# Designing a minibinder for a type I restriction modification specificity protein

The target is a type I restriction modification DNA specificity domain-containing protein from Bacillota.

Target sequence: MKMIKLCDLASYINGYAFKPEDRGDVGLPIIRIQDLTGNAHDLGFYNGEYPPKIEINNGDVLISWSASLGVYVWNRGKALLNQHIFKVVFDKEHIDKNYFVYALMCKLSEMKTKNSWCNYETYYKKRL

Starting binder sequence: EKRNYKLTVDLPGGLTAPVDVDVDRTRESDGGIHFAFSVKYNGKSMDFSFTNYDDDDDYPFDFDDDDNLIEKAVKKNQLFIAFLVYLMI

Predicted starting complex, target first:
Amino acid sequence: MKMIKLCDLASYINGYAFKPEDRGDVGLPIIRIQDLTGNAHDLGFYNGEYPPKIEINNGDVLISWSASLGVYVWNRGKALLNQHIFKVVFDKEHIDKNYFVYALMCKLSEMKTKNSWCNYETYYKKRL
Amino acid sequence: EKRNYKLTVDLPGGLTAPVDVDVDRTRESDGGIHFAFSVKYNGKSMDFSFTNYDDDDDYPFDFDDDDNLIEKAVKKNQLFIAFLVYLMI
Repeated sequence: MKMIKLCDLASYINGYAFKPEDRGDVGLPIIRIQDLTGNAHDLGFYNGEYPPKIEINNGDVLISWSASLGVYVWNRGKALLNQHIFKVVFDKEHIDKNYFVYALMCKLSEMKTKNSWCNYETYYKKRL
Repeated sequence: EKRNYKLTVDLPGGLTAPVDVDVDRTRESDGGIHFAFSVKYNGKSMDFSFTNYDDDDDYPFDFDDDDNLIEKAVKKNQLFIAFLVYLMI
């Protein structure tokens, strides 16, 4: 068995930055962090052109960030991925999805036991 | 507008990871403010981005002070930055 870093096992696809006016009553559902966490209001729908990479289908692995850091396996049909969520695409190594999800959840659990993860040492300010 | 941050991410066993984070903030023609992050560690890089719009209820983000928008975005995403570093170690 190879020891391969998680960043090298898959591609991580950024969700799409849907505008407020993109959300309507017709088309494919737009999936947001709140739709994953179970705090959902009504779903928004999108009936326009979109990059194929943001399409999600049953079995896709999703990683939310920003408001809530979590790992999910999608199971509610074809939908479109909103920003602040990664879609994980297994286009590199042959791996067991369940093992990958388990490994991610272990990493998340370890991280959530701490109050602080980063310290600023320096930064560079650059203006337009 | 671009900034570079040098962060130290804490690792198990009392070790640390020196991490470079590049952030590029641009205003899009539709009025949105786009942030693009590149998190770099040990020759590897992972990228993420998002765009905020004024009346977006999906993820309220406090941008009352334009002078500190990039710093606010970095602080708000520190956990995710650390998570990405964990994927690279």

Every structure described here, and every gain, loss or neutral effect, is a computational estimate rather than a measurement.

## The aromatic contacts

What happens when the starting binder, our first reference, takes E to Q at position 1, F to L at position 50 and F to M at position 80? Binder E1 grazes target K126 and R127, F50 rests against target W65 and H84, and F80 against target W65 and F86.

Result: The variant is predicted to be tolerated, and the reference stays. Binder L50 and M80 keep the same partners, while Q1 brushes target Y124. This suggests that neither position 50 nor 80 strictly needs a ring.

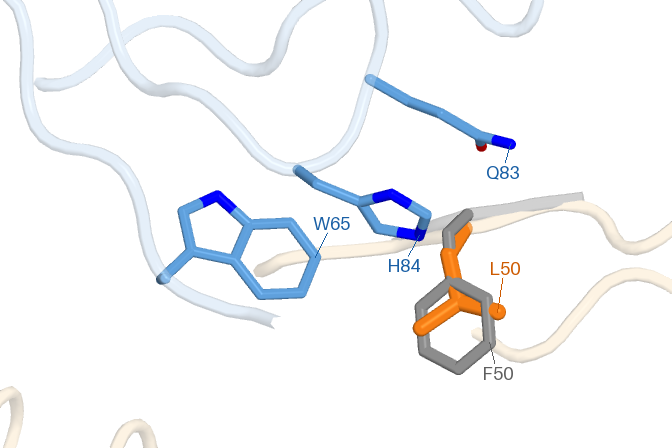
F to L at position 50 beside target W65, Q83 and H84, with the old side chain gray, the new one orange and target residues blue. Throughout, dashed lines are the polar contacts of just the one model drawn; the text goes by what most predictions agree on, which may be fewer bonds.

How does the binder respond to K to D at position 44 and F to W at positions 48 and 83? Its K44 touches target K5 and C7 and forms a salt bridge with D8. Binder F48 meets target W65 and F86, and F83 sits among target I63, L69, L104, L108 and M111.

Result: These substitutions are predicted to diminish binding and are dropped. Binder D44 pairs with target K5 but lies near the like charge of D8, and both tryptophans keep the old partners. Repulsion or crowding by the larger rings could be responsible.

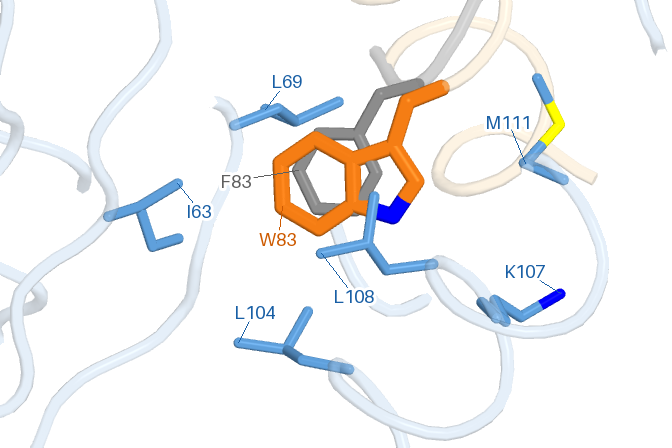
F to W at position 83 among target I63, L69, L104, K107, L108 and M111.

## The first strand and the helix

What follows from K to N at position 6 and L to E at position 79? Binder K6 makes backbone hydrogen bonds with target E121 and T122, and L79, on the helix, lies against target L69, M111 and W117.

Result: The pair is predicted to boost binding, and this variant becomes the reference. Binder N6 only skims target Y123, E79 retains just target L69, and the first strand loses backbone hydrogen bonds. However, binder P12 now meets target E110 and M111, and Y86 gains a backbone hydrogen bond to target K107. A closer fit against that target helix may outweigh the losses, though the substituted residues' own contacts do not explain the gain.

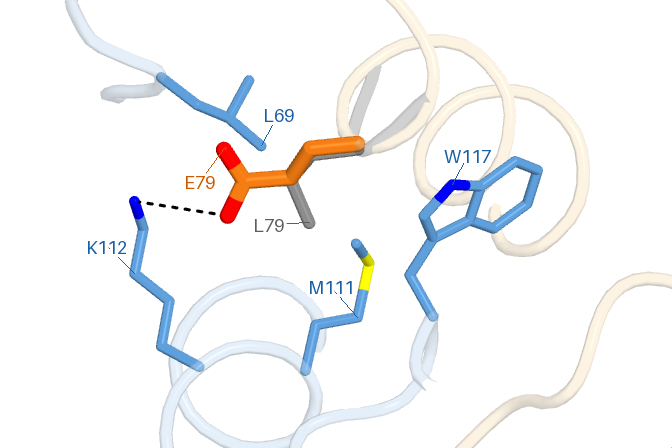
L to E at position 79 near target L69, M111, K112 and W117.

What about Y to G at position 5, Q to M at position 78 and F to M at position 80? In the reference, binder Y5 leans on target Y124, Q78 grazes target W117, and F80 contacts target W65, L69 and F86.

Result: The combination is predicted to be damaging and is not kept. Binder M78 reaches target C118 and Y120, but M80 loses target L69, and G5 only brushes target Y123 and Y124. Glycine removes a ring and tends to loosen strands, making it a plausible but unproven cause.

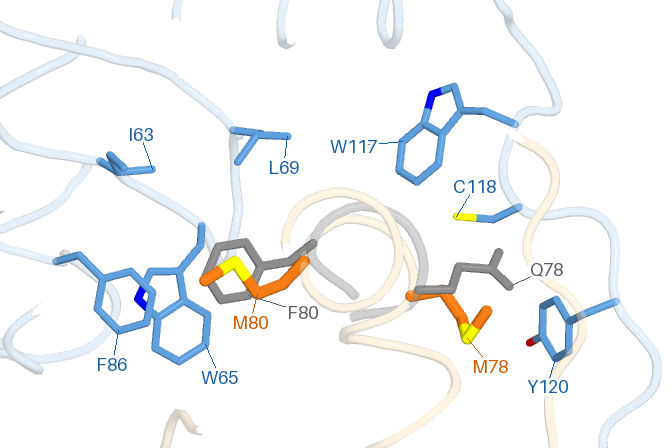
F to M at position 80 and Q to M at position 78, with target W65, L69, F86, C118 and Y120.

How do K to S at position 2, Q to S at position 78 and E to K at position 79 fare? Binder K2 and Q78 lightly touch target R127 and W117, respectively, while E79 rests on target L69.

Result: Predicted binding is essentially unchanged, so the reference stands. Binder S78 meets target C118, K79 meets target W117, and S2 skims the target's tail. Since the charge reversal is tolerated here, position 79 probably does not depend on a negative charge.

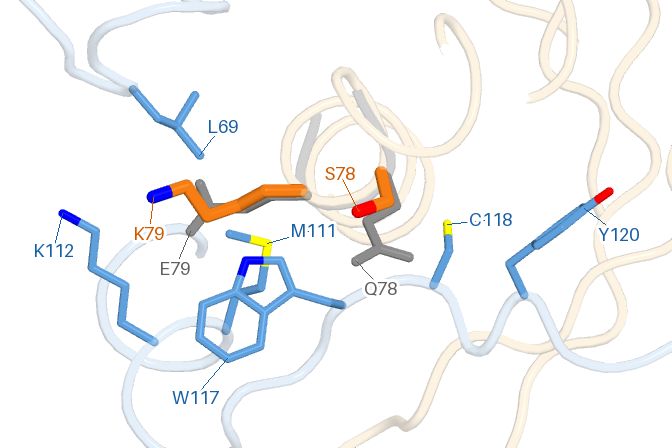
E to K at position 79 and Q to S at position 78, with target L69, W117, C118 and Y120.

What is the effect of D to E at positions 57 and 67 with F to L at position 80? Neither loop aspartate has a lasting target contact, while binder F80 touches target W65, L69 and F86.

Result: This variant is predicted to be advantageous and becomes the reference. Binder L80 keeps only target W65, and neither new glutamate engages the target. Binder D58, however, now contacts target R32 and hydrogen-bonds to Q34. The loop may be better placed, or the smaller leucine may ease the fit, but these effects cannot be separated.

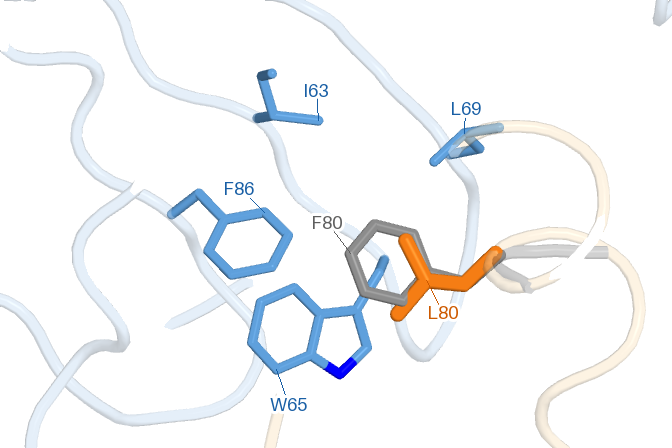
F to L at position 80 near target I63, W65, L69 and F86.

## The strands and loops in and around the interface

What comes of T to E at position 16 and N to D at position 68? Neither binder residue consistently touches the target.

Result: The pair is predicted to be neutral and is not carried forward. The new side chains find no partner, which probably explains the outcome. Binder E79 loses a contact with target W117 that it makes in the current reference.

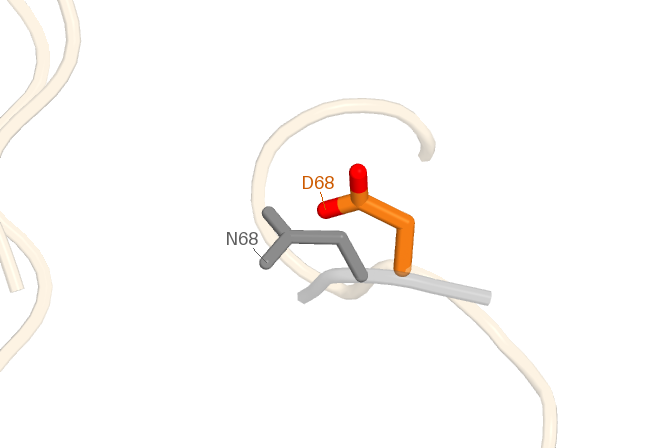
N to D at position 68, with no target residue close enough to draw.

And if R to E at position 27 and E to R at position 28 accompany N to D at position 68? All three original residues lack a regular target partner.

Result: The variant is predicted to be tolerated, leaving the reference in place. The substituted residues remain unengaged. Binder D56 gains target P20, and Y59 trades target S66 for hydrogen bonds to N82 and Q83, apparently with no net benefit.

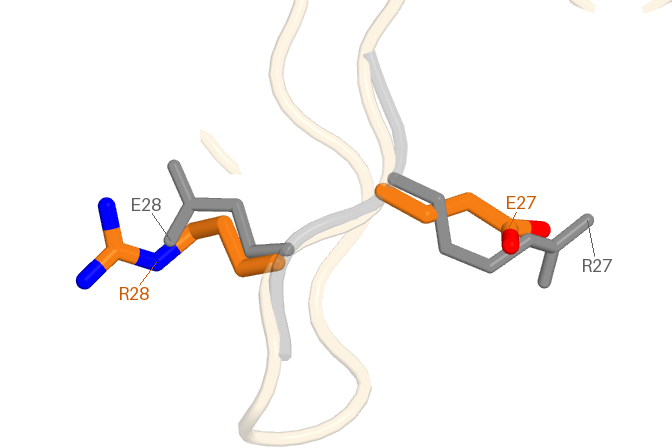
E to R at position 28 and R to E at position 27, with no target residue in range.

What do P to E at position 12 and F to E at position 48 do? Binder P12 lies against target E110 and M111, and F48 against target W65 and F86.

Result: They are predicted to diminish binding and are discarded. Binder E12 forms a salt bridge with target K107 but approaches the negative E110. Binder E48 hydrogen-bonds to target N14 and keeps F86 but loses W65, while binder F83 loses target L69 and M111. Placing a charge against an aromatic patch is likely costly, and repulsion at position 12 may contribute.

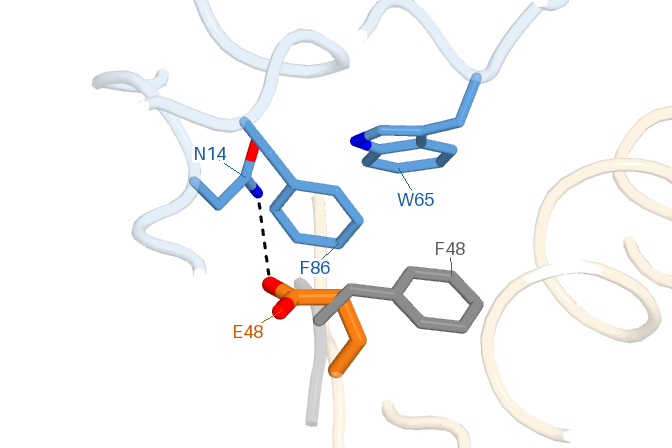
F to E at position 48 beside target N14, W65 and F86.

How does R to E at position 25 combine with N to D at position 68? Neither binder residue holds a target contact.

Result: No real change in binding is predicted, and the reference is retained. Binder Y5 picks up target Y124, but both new acids stay free of the target, so their charge probably matters little.

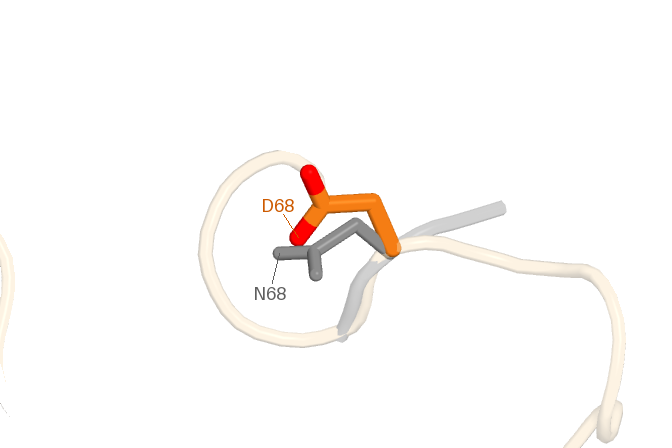
N to D at position 68, with no target residue near enough to show.

What happens with T to E at position 16, R to E at position 27 and I to T at position 70? None of these binder residues engages the target consistently.

Result: The set is predicted to be tolerated but is not adopted. The new residues also lack partners. Elsewhere, gains and losses may cancel: binder A82, for example, gains target M111 as binder P12 loses it.

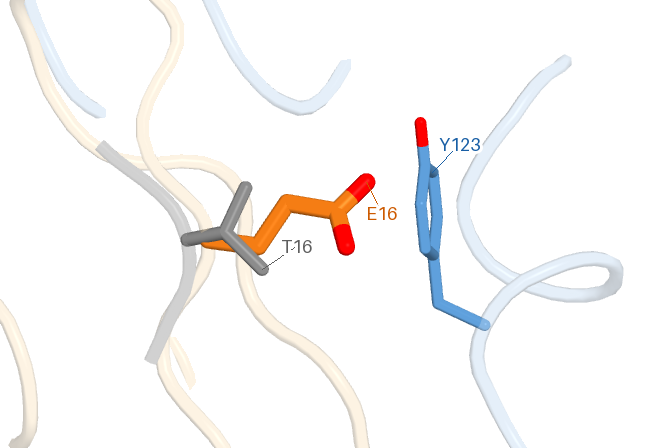
T to E at position 16, shown with target Y123.

What if the only substitutions are R to E at position 27 and N to D at position 68? Both sites lie outside the reference's lasting contacts.

Result: The predicted effect is neutral, in keeping with an unchanged set of contacts. The reference stays.

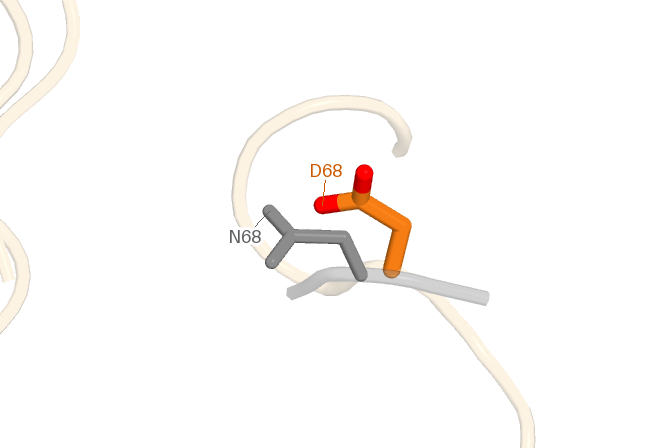
N to D at position 68, without any target residue in drawing range.

How about E to R at position 28 with N to D at position 68, again at sites without a regular target partner?

Result: Binding is predicted to hold level, and neither substitution is kept. Neither new residue engages the target, though binder D56 gains target P20 and Y59 moves from target S66 to N82. The earlier variant with binder R28 shows a similar rearrangement, hinting at an indirect effect of that arginine.

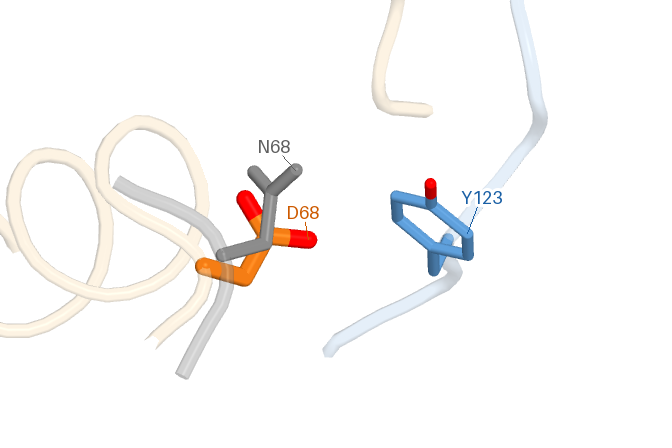
N to D at position 68, shown with target Y123.

## The helix and the strand contacts

What follows from Y to F at position 5, E to I at position 71 and Q to P at position 78? Binder Y5 now rests on target T122, E71 grazes target Y120 and T122, and Q78 lies against target C118 and Y120.

Result: The variant is predicted to be severely damaging and is rejected. Its placement on the target is too uncertain for new contacts to be described. Proline lacks the backbone hydrogen that a helix needs, so distortion at position 78 is a reasonable guess, although the other substitutions may contribute.

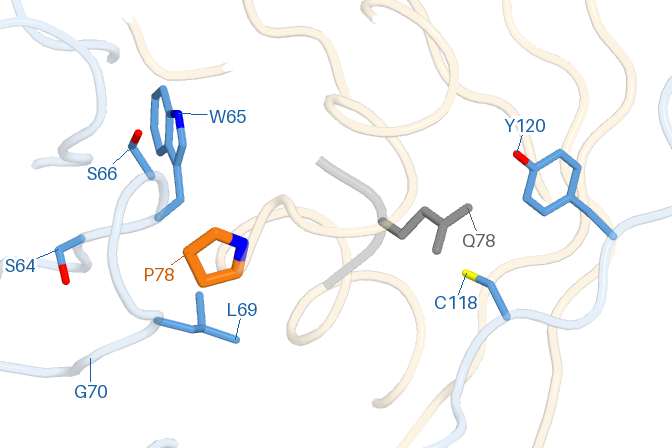
Q to P at position 78, laid onto the reference's pose near target W65, L69, C118 and Y120.

How do E to Y at position 1 and S to N at position 49 fare? Binder E1 has no lasting partner, and S49 makes a backbone hydrogen bond to target N14.

Result: Together they are predicted to be tolerated, and the reference is unchanged. Binder Y1 stays unengaged, while N49 preserves the bond to target N14, probably because a backbone bond depends little on the side chain.

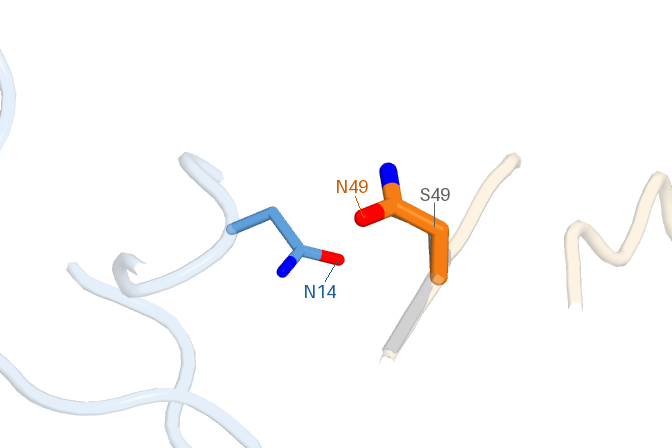
S to N at position 49 beside target N14.

What is the effect of D to H at position 30, Y to T at position 59 and L to K at position 87? Binder D30 forms a salt bridge with target K19, and Y59 touches target S66 and H84. Binder L87 nestles against target L6 and Y12, with backbone hydrogen bonds to L6 and C7.

Result: These substitutions are predicted to diminish binding greatly and are dropped. The binder shifts on the target. Its H30 touches target K19 without the salt bridge, T59 hydrogen-bonds to target H84, and K87 bonds to target C7 and D8 while losing L6 and Y12. Binder K44 loses its bridge to target D8, and M46 loses target C7 and Y12. Disruption of this hydrophobic patch likely matters, though no substitution is tested alone.

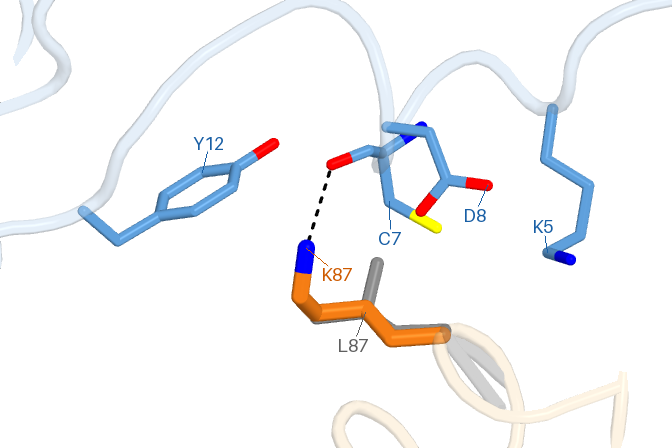
L to K at position 87, with the old binder laid onto the new pose near target K5, C7, D8 and Y12.

## The whole interface

The best design overall carries K to N at position 6, D to E at positions 57 and 67, L to E at position 79 and F to L at position 80. It is predicted to bind far better than the starting binder, and its modelled interface is a confident one.

Final sequence: EKRNYNLTVDLPGGLTAPVDVDVDRTRESDGGIHFAFSVKYNGKSMDFSFTNYDDDEDYPFDFDDDENLIEKAVKKNQELIAFLVYLMI

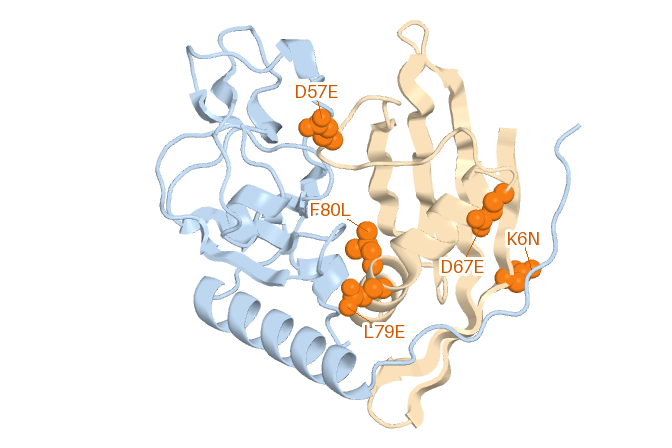
The final complex, with the target pale blue, the binder pale orange and side chains that differ from the start as orange spheres.

The predictions favor a hydrophobic center: binder F48 against target W65 and F86, F83 among target I63, L69, L108 and M111, and M46 and L87 around target L6, C7 and Y12. Binder P12 and Y86 cover the target helix near M111. Positions 50 and 80 accept leucine, and position 79 accepts a long side chain of either charge.

Around that center, the favored design matches charges, pairing binder K44 with target D8, D30 with target K19, and D58 with target R23 and R32. Backbone hydrogen bonds join binder T8, S49 and T51 to target N119, N14 and Q83.

Because substitutions come in groups, the cautions are inferences. The predictions disfavor variants with a charge at position 48 or 87, an acid at 12 or 44, tryptophans at 48 and 83, glycine in the first strand or proline in the helix. Changing charges away from the interface brings no predicted gain.